# Designing an antibody against a ribosomal subunit interface protein

The target is a ribosomal subunit interface protein from the Parcubacteria group.

Target sequence: MRINIKATNFELTAAIKSHVEEKFGALDKYFDNIQGVDVELGLITKGQQKGEIYFCEANVSVPKKLIRFRKEYEDMMKAINDVKKGIQNEIQKYKEMLRS

Starting antibody Fv, numbered sequentially along each chain: VH: QVQLVQSGGEVKKPGASVKVSCKASGYTKTNRFISWVRQAPGQGLEWMGWIEFSLEIVNYEQKFQGRVTMTTDTSTGTAYMELRSLTSDDTAVYYCARGLGPKGNPGSIAVFAVWGQGTTVTVSS VL: DIQLTQSPDSLAVSLGERATINCKSSQSLLDSDSGENLLAWYQQKPGQPPKLLIYWASTRESGVPDRFSGSGSGTDFTLTISSLQAEDVAVYYCQQLDIIKATFGGGTKVDIK

The two are predicted to dock like this:
Amino acid sequence: MRINIKATNFELTAAIKSHVEEKFGALDKYFDNIQGVDVELGLITKGQQKGEIYFCEANVSVPKKLIRFRKEYEDMMKAINDVKKGIQNEIQKYKEMLRS
Amino acid sequence: QVQLVQSGGEVKKPGASVKVSCKASGYTKTNRFISWVRQAPGQGLEWMGWIEFSLEIVNYEQKFQGRVTMTTDTSTGTAYMELRSLTSDDTAVYYCARGLGPKGNPGSIAVFAVWGQGTTVTVSS
Amino acid sequence: DIQLTQSPDSLAVSLGERATINCKSSQSLLDSDSGENLLAWYQQKPGQPPKLLIYWASTRESGVPDRFSGSGSGTDFTLTISSLQAEDVAVYYCQQLDIIKATFGGGTKVDIK
């Protein structure tokens, strides 16, 4: 499974890269035909007055569908974890649609 | 209240390195960015970059790219700034600073509400 | 890159008189999403670290006396000390609030005439 990671407004560290690869790599447990995962992480440079200075966006390619999930949070690890959880839930809905 | 306490002043020879520490007293989980700002004698404030405390993500001002390394130790609540290949032009007071977030919210990393006392670094032969 | 130009470089003002410090930005600091101008003002007394006075161009930090006020929008900003006190002798800096590059102005030294 291919995982691409893009960092916006900061330099991607090995620790963050490994965390993203571990979290989104685990999606194989939920669907064995994931064709690709594109993850963008970033700092929001303006509007930080709300305290949500990080975003995570994932685009997960499955047969005939692109599953997209994005969140803005005050904590980058929370953003990664919750986007992975959101993608996991969307994959489950996609699988249920295939069975009905 | 949050205080930033820096390591003591240092005298260095040209070509050496210096590592300045900045310990957050009363550390909270709210604003986790530490900026480093220096001031040469009789000069203005010069931003050097920032580090995110727990993840160690960094943003260095281009002038210092390749000569500066910023790190943290989450177990002690301490940030570090190391400047290498010192010249007399690096003689300055080095400050650490952090924001507390506008409107009382954590999140504004560019509004420097809290400053360390400064660390004087003198580079002379 | 955004450049901040402060004027004047130095200023002498009699006790109780108004001091006015200008900061001009090479690009607009107005953030259209928040409606805020992304500029701060700092005071630095001799031998001390800088102290935050004003953020978002006009919002006074907690504990800062009412005689300090900030104004302006876009590219032109002003720090005003309505009635100069002896303890206001300091250098004043403006700063842009972009986290990618936190640029400071060159400073304005304020003295008592």
């Amino acid at each position: 499974m291919r995982i691409n990671i893009k960092a916006t407004n900061f330099e991607l560290t090995a620790a963050i890269k490994s965390h993203v690869e571990e979290k989104f790599g685990a999606l194989d447990k939920y669907f064995d035909n994931i064709q690709g995962v594109d993850v963008e992480l970033g700092l929001i440079t303006k509007g930080q007055q709300k305290g949500e200075i990080y975003f995570c966006e994932a685009n997960v390619s499955v047969p005939k569908k692109l599953i997209r999930f994005r969140k803005e949070y005050e904590d980058m690890m929370k953003a990664i974890n919750d986007v992975k959880k959101g993608i996991q839930n969307e994959i489950q809905k996609y699988k249920e649609m295939l069975r009905s | 209240q949050v205080q930033l306490v820096q390591s003591g002043g240092e005298v260095k020879k040209p070509g050496a390195s210096v590592k300045v520490s900045c310990k957050a007293s009363g550390y909270t989980k709210t604003n986790r960015f530490i900026s480093w700002v220096r001031q040469a004698p009789g000069q203005g404030l010069e931003w050097m970059g920032w580090i995110e405390f727990s993840l160690e993500i960094v943003n260095y001002e281009q002038k210092f790219q390749g000569r500066v390394t910023m790190t943290t130790d989450t177990s002690t609540g301490t940030a570090y700034m190391e400047l290498r290949s010192l010249t007399s032009d690096d003689t300055a007071v080095y400050y650490c600073a952090r924001g507390l977030g506008p409107k009382g919210n954590p999140g504004s990393i560019a509004v420097f509400a809290v400053w360390g006392q400064g660390t004087t670094v003198t580079v002379s032969s | 890159d955004i450049q901040l130009t402060q004027s004047p470089d130095s200023l002498a003002v009699s006790l109780g008189e108004r001091a006015t410090i200008n900061c001009k930005s090479s690009q607009s600091l107005l953030d259209s999403d928040s409606g805020e101008n992304l500029l701060a003002w700092y005071q630095q007394k001799p031998g001390q670290p800088p102290k935050l006075l004003i953020y978002w161009a006009s919002t006074r930090e907690s504990g800062v006396p009412d005689r300090f006020s900030g104004s302006g929008s876009g590219t032109d900003f002003t720090l005003t000390i309505s009635s100069l006190q002896a303890e206001d002798v300091a250098v004043y800096y403006c700063q842009q609030l972009d986290i990618i590059k936190a640029t400071f102005g060159g400073g304005t030294k304020v003295d008592i005439k």

Nothing here was measured: every structure and every effect on binding is a model's prediction.

## CDR-H1 and the surrounding loops

Design 1. Consider heavy V58I with light I99P. In the starting design, our reference, heavy Val58 grazes target Glu11 and light Ile99 rests against target Thr45. Does the pair raise, lower or preserve binding?

Result: It is predicted to lower it. No reliable pose emerges, so neither edit can be singled out. Proline removes a backbone NH and may distort CDR-L3.

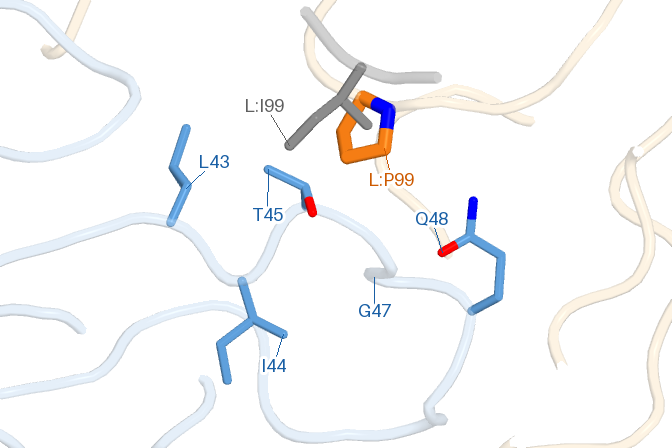
Light I99P near target Thr45 and Gln48, with the old side chain gray, the new one orange and target residues blue. These views use one predicted model apiece and draw its polar contacts as dashes; only those that persist from model to model count as bonds in the text.

Design 2. Heavy Lys29 has no steady contact, heavy Arg32 hydrogen-bonds to the backbone of target Glu74, and heavy Gly107 brushes target Gln48 and Gly51. What outcome would you expect from heavy K29S, R32Y and G107Y?

Result: Binding is likely much impaired relative to the reference. The complex cannot be modelled confidently. Losing the arginine's bond or crowding CDR-H3 with a ring could be responsible.

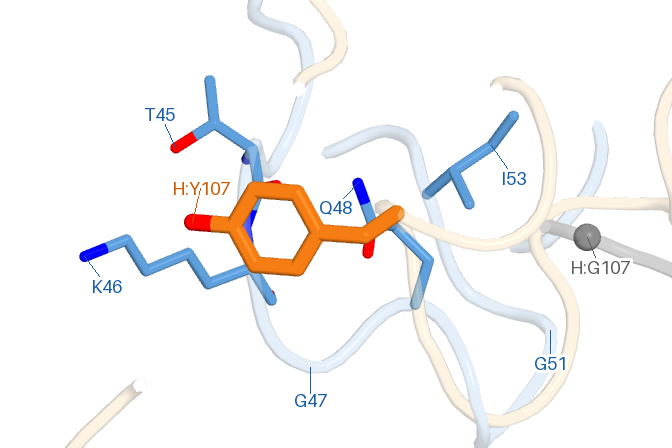
Heavy G107Y laid onto the earlier pose, near target Gln48, Gly51 and Ile53.

Design 3. Heavy Phe33 lies against target Ile53, while heavy Val58 and light Leu38 only skim target Glu11 and Gln49, respectively. Should we expect heavy F33Y, heavy V58I and light L38F to leave binding intact, or change it?

Result: They change predicted binding greatly, for the better, and this becomes the reference. Heavy Tyr33 hydrogen-bonds to target Tyr54, heavy Ile58 forms a backbone-to-backbone hydrogen bond with target Glu11, and light Phe38 packs against target Gln48. Light Glu36, Leu97 and Asp98 also gain contacts, though heavy Arg32 loses its bond. The added hydroxyl and fuller packing plausibly help, but the three edits share the credit.

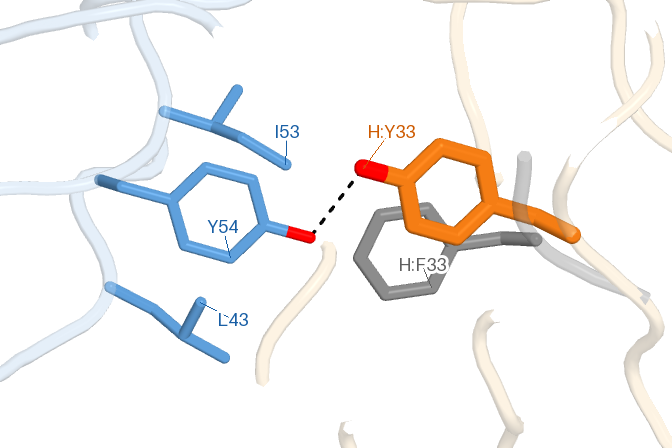
Heavy F33Y beside target Leu43, Ile53 and Tyr54.

Design 4. Heavy Pro102 has no regular target partner, and light Glu36 packs against target Gln49. What is your verdict on heavy P102L with light E36V: a help, a hindrance or neither?

Result: A large predicted hindrance, with no trustworthy pose. Proline may hold CDR-H3 in shape, and valine may be too short and nonpolar for the target's glutamine.

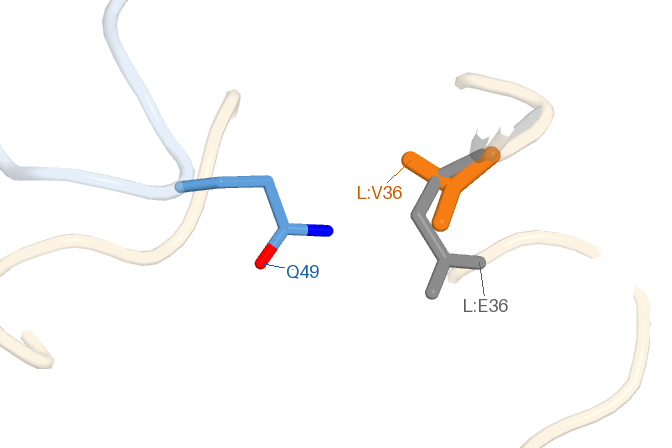
Light E36V laid onto the earlier pose, beside target Gln49.

## CDR-H2 and the rim

Design 5. Consider heavy N31Y and L55Y. Heavy Asn31 makes no lasting contact, while heavy Leu55 leans on target Met77. Does binding rise, fall or hold?

Result: It is predicted to rise, giving a new reference. Heavy Tyr31 stays clear of the target, and heavy Tyr55 keeps the Met77 contact, while heavy Ile57 leaves target Phe10. Aromatic rings often pair well with methionine, making position 55 the likelier contributor.

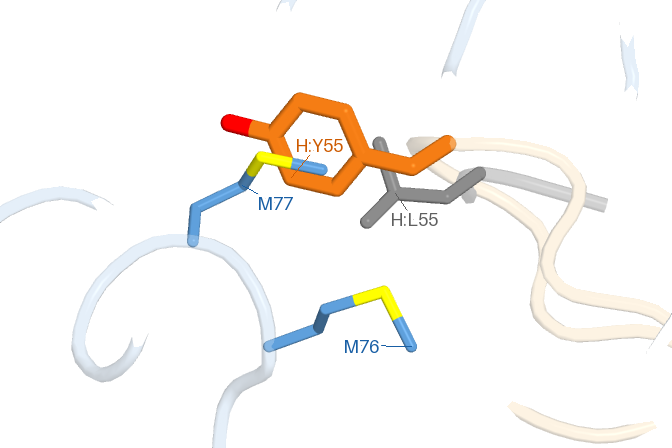
Heavy L55Y beside target Met76 and Met77.

Design 6. Heavy Arg32 now grazes target Glu74 and Asp75, heavy Asn105 skims target Gln49, Lys50 and Gly51, and light Ser32 has no steady partner. How should heavy R32K, heavy N105Q and light S32R compare with the reference?

Result: Binding is likely impaired. Heavy Lys32 keeps the faint contacts, the other new side chains find no partner, and heavy Ile57 regains target Phe10. These small shifts do not explain the decline.

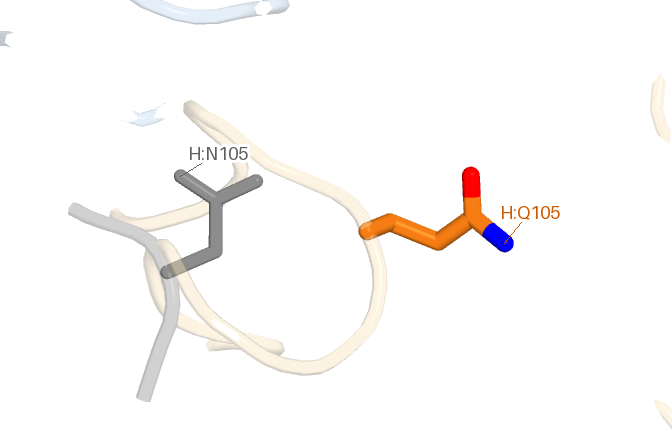
Heavy N105Q, with the old binder laid onto the new pose and no target residue close enough to draw.

Design 7. Heavy Tyr55 sits against target Met77. Will reverting it alone, with heavy Y55L, leave binding intact or change it?

Result: Predicted binding changes for the worse. Leucine still reaches Met77, but heavy Ile58 stops packing against target Glu11. This isolates a benefit of tyrosine, perhaps from its broader surface.

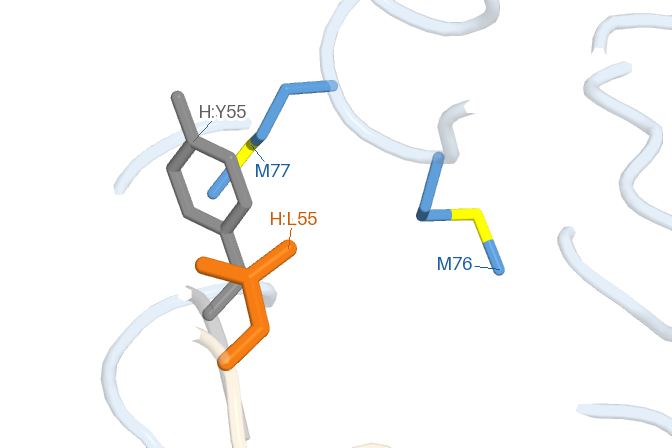
Heavy Y55L next to target Met76 and Met77.

Design 8. Light Ser34 both hydrogen-bonds to and packs against target Gln49. Is light S34Q a help, a hindrance or neither?

Result: A hindrance, by prediction. Glutamine packs against target Gln49 and Lys50 without the hydrogen bond, and light Ile99 loses its backbone bond to target Gln48. The longer side chain may nudge this part of the target out of position.

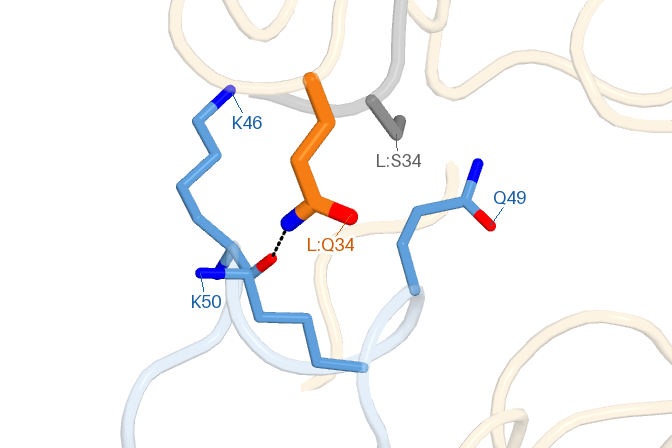
Light S34Q near target Lys46, Gln49 and Lys50.

Design 9. Consider heavy G107V with light D98N. Heavy Gly107 brushes target Gln48 and Gly51, and light Asp98 now only skims target Thr45 and Gln48. Do the edits raise, lower or preserve binding?

Result: They are expected to preserve it, and the reference stays. Heavy Val107 has no steady contact, and light Asn98 keeps the same faint ones. Both positions seem to allow some variation, unless opposing effects cancel.

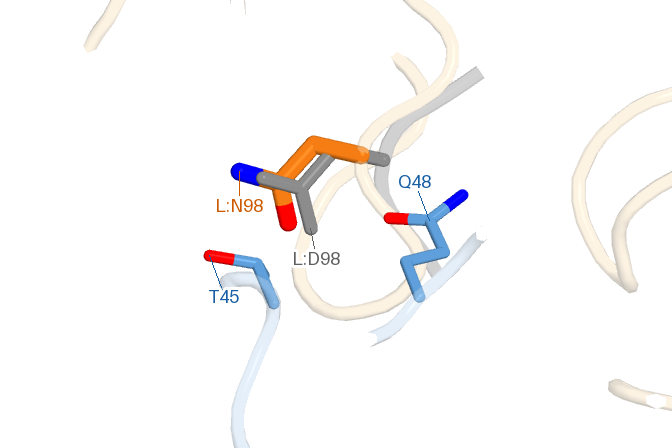
Light D98N near target Thr45 and Gln48.

## Around target Tyr54 and Glu11

Design 10. Heavy Tyr33 hydrogen-bonds to target Tyr54, and light Phe38 rests on target Gln48. What do you expect from the reversions heavy Y33F and light F38L?

Result: Binding is likely far weaker than the reference's. Heavy Phe33, lacking the hydroxyl, only grazes Tyr54. Light Leu38 loses contact, and light Ser34 stops packing against target Gln49, though heavy Ile57 regains target Phe10. The two reverted positions matter jointly, but their shares remain unknown.

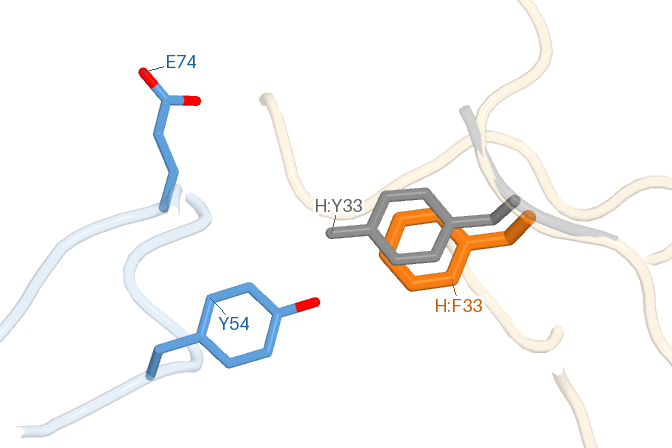
Heavy Y33F with target Tyr54 and Glu74.

Design 11. Heavy Glu52 makes slight contact with target Tyr54. Should shortening it, with heavy E52D, leave binding intact or change it?

Result: Predicted binding changes sharply for the worse, even though aspartate gains a hydrogen bond to Tyr54. The contacts do not explain this. The shorter side chain might hold its charge in a less favorable place.

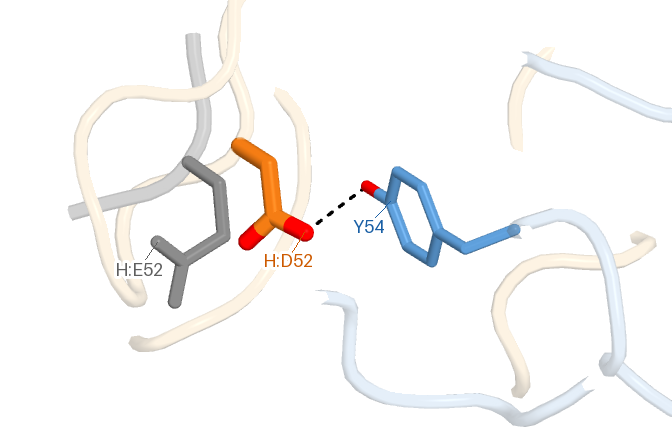
Heavy E52D beside target Tyr54.

Design 12. Heavy Ile58 packs against target Glu11 and bonds to it backbone to backbone. What is your verdict on heavy I58Y: help, hindrance or neither?

Result: A large hindrance in the model. Tyrosine still packs against Glu11, but the backbone bond disappears, as does heavy Tyr60's packing there. Heavy Ile57 gains target Ile16. The bulky ring probably disturbs the alignment of the two backbones.

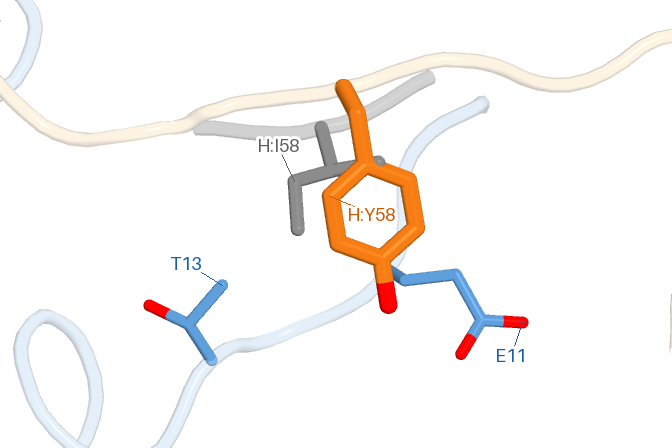
Heavy I58Y near target Glu11 and Thr13.

Design 13. Consider heavy R32E, Y33K and G107D. Heavy Arg32 grazes target Glu74 and Asp75, heavy Tyr33 bonds to target Tyr54, and heavy Gly107 brushes target Gln48 and Gly51. Does binding rise, fall or hold?

Result: It is predicted to fall. Heavy Glu32 loses contact, heavy Lys33 only skims target Ile53 and Tyr54, and heavy Asp107 stays marginal, while light Ile99 gains target Thr45. The missing hydrogen bond and repulsion from the acidic patch are both plausible causes.

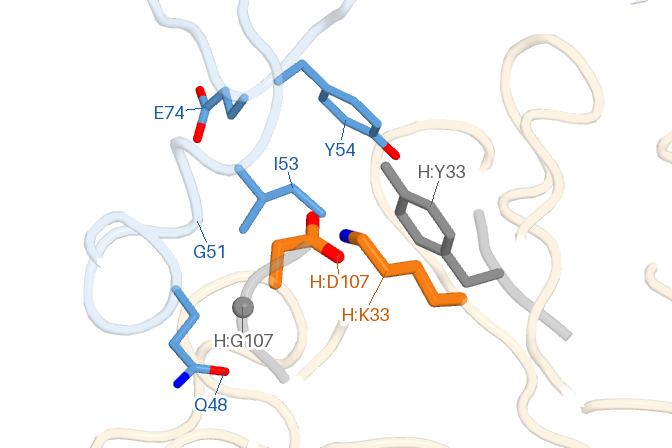
Heavy G107D and Y33K among target Gln48, Gly51, Ile53, Tyr54 and Glu74.

## The CDR3 loops

Design 14. Heavy Tyr55 lies on target Met77 and heavy Pro106 on target Ile53, while heavy Gly107 brushes target Gln48 and Gly51. How should heavy Y55F, P106D and G107A fare against the reference?

Result: Binding is likely much impaired. Heavy Phe55 keeps Met77, heavy Ala107 touches the target only lightly, and heavy Ile57 regains target Phe10. Heavy Asp106 loses Ile53, and light Ile99 loses its backbone bond to Gln48. A charge replacing a nonpolar contact is the leading suspect, though it is not tested alone.

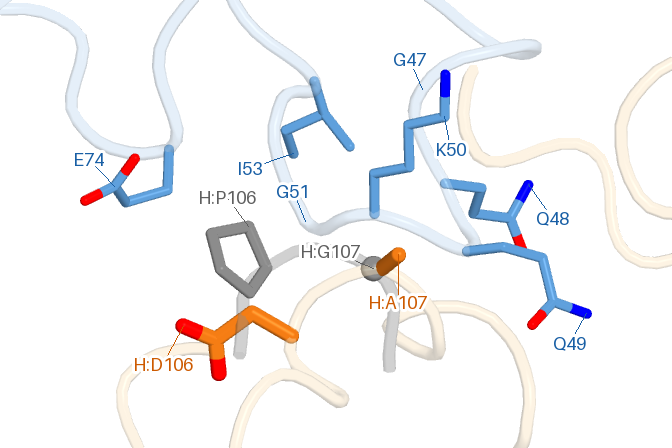
Heavy G107A and P106D near target Gln48, Gly51 and Ile53.

Design 15. Light Ala102, in CDR-L3, has no steady target contact. Should we expect light A102P to leave binding intact, or change it?

Result: Predicted binding changes for the better, making this the reference. Proline makes no steady contact either, but light Ile99 now packs against target Leu43. Heavy Ile58 loses its packing on target Glu11, and heavy Asn59 its bond to the backbone of target Asn9. Proline may stiffen CDR-L3 in a useful shape.

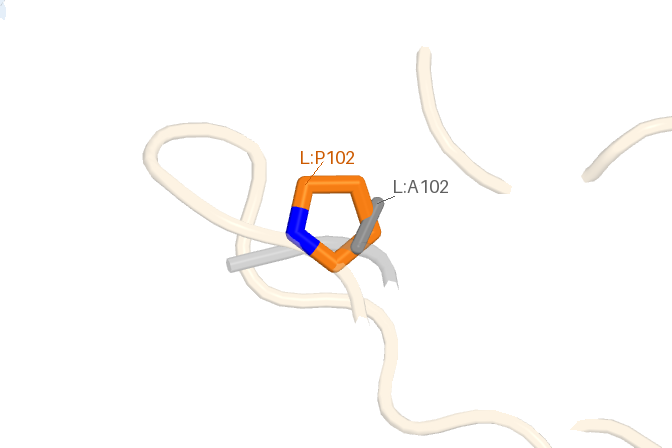
Light A102P, with no target residue close enough to draw.

## What the target wants

Design 15 is the best overall, with a confidently modelled interface and far better predicted binding than the start. It carries heavy N31Y, F33Y, L55Y and V58I, plus light L38F and A102P.

Final sequence: VH: QVQLVQSGGEVKKPGASVKVSCKASGYTKTYRYISWVRQAPGQGLEWMGWIEFSYEIINYEQKFQGRVTMTTDTSTGTAYMELRSLTSDDTAVYYCARGLGPKGNPGSIAVFAVWGQGTTVTVSS VL: DIQLTQSPDSLAVSLGERATINCKSSQSLLDSDSGENFLAWYQQKPGQPPKLLIYWASTRESGVPDRFSGSGSGTDFTLTISSLQAEDVAVYYCQQLDIIKPTFGGGTKVDIK

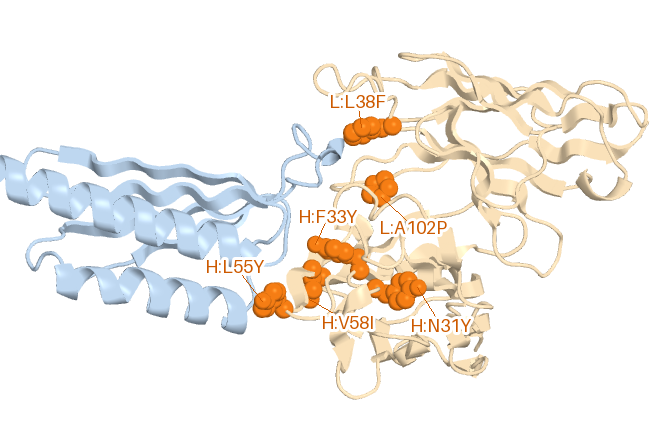
The final complex, with the target pale blue, the binder pale orange and the changed side chains as orange spheres.

On the heavy chain, the predictions favor Tyr33 to hydrogen-bond with target Tyr54, tyrosine over leucine at 55 against target Met77, and a compact, branched Ile58 whose backbone pairs with target Glu11. Nonpolar contacts complete this side: heavy Trp50 meets target Leu43, heavy Ile57 meets target Tyr54 and Met76, and heavy Pro106 meets target Ile53. Heavy Arg32 ends in a salt bridge with target Asp75.

On the light chain, they favor small, polar Ser34, along with Glu36 and aromatic Phe38, around target Gln48 and Gln49. The backbones of light Leu97 and Ile99 bond to target Gln48, light Ile99 and Ile100 cover target Leu43, and light Pro102 appears to support the loop.

The predictions argue against aspartate at heavy 52, tyrosine at heavy 58 and glutamine at light 34. Less certainly, because those edits come in groups, they disfavor proline at light 99 and replacing heavy Pro102 or Pro106. A new contact does not guarantee better predicted binding, especially when an existing backbone hydrogen bond is lost.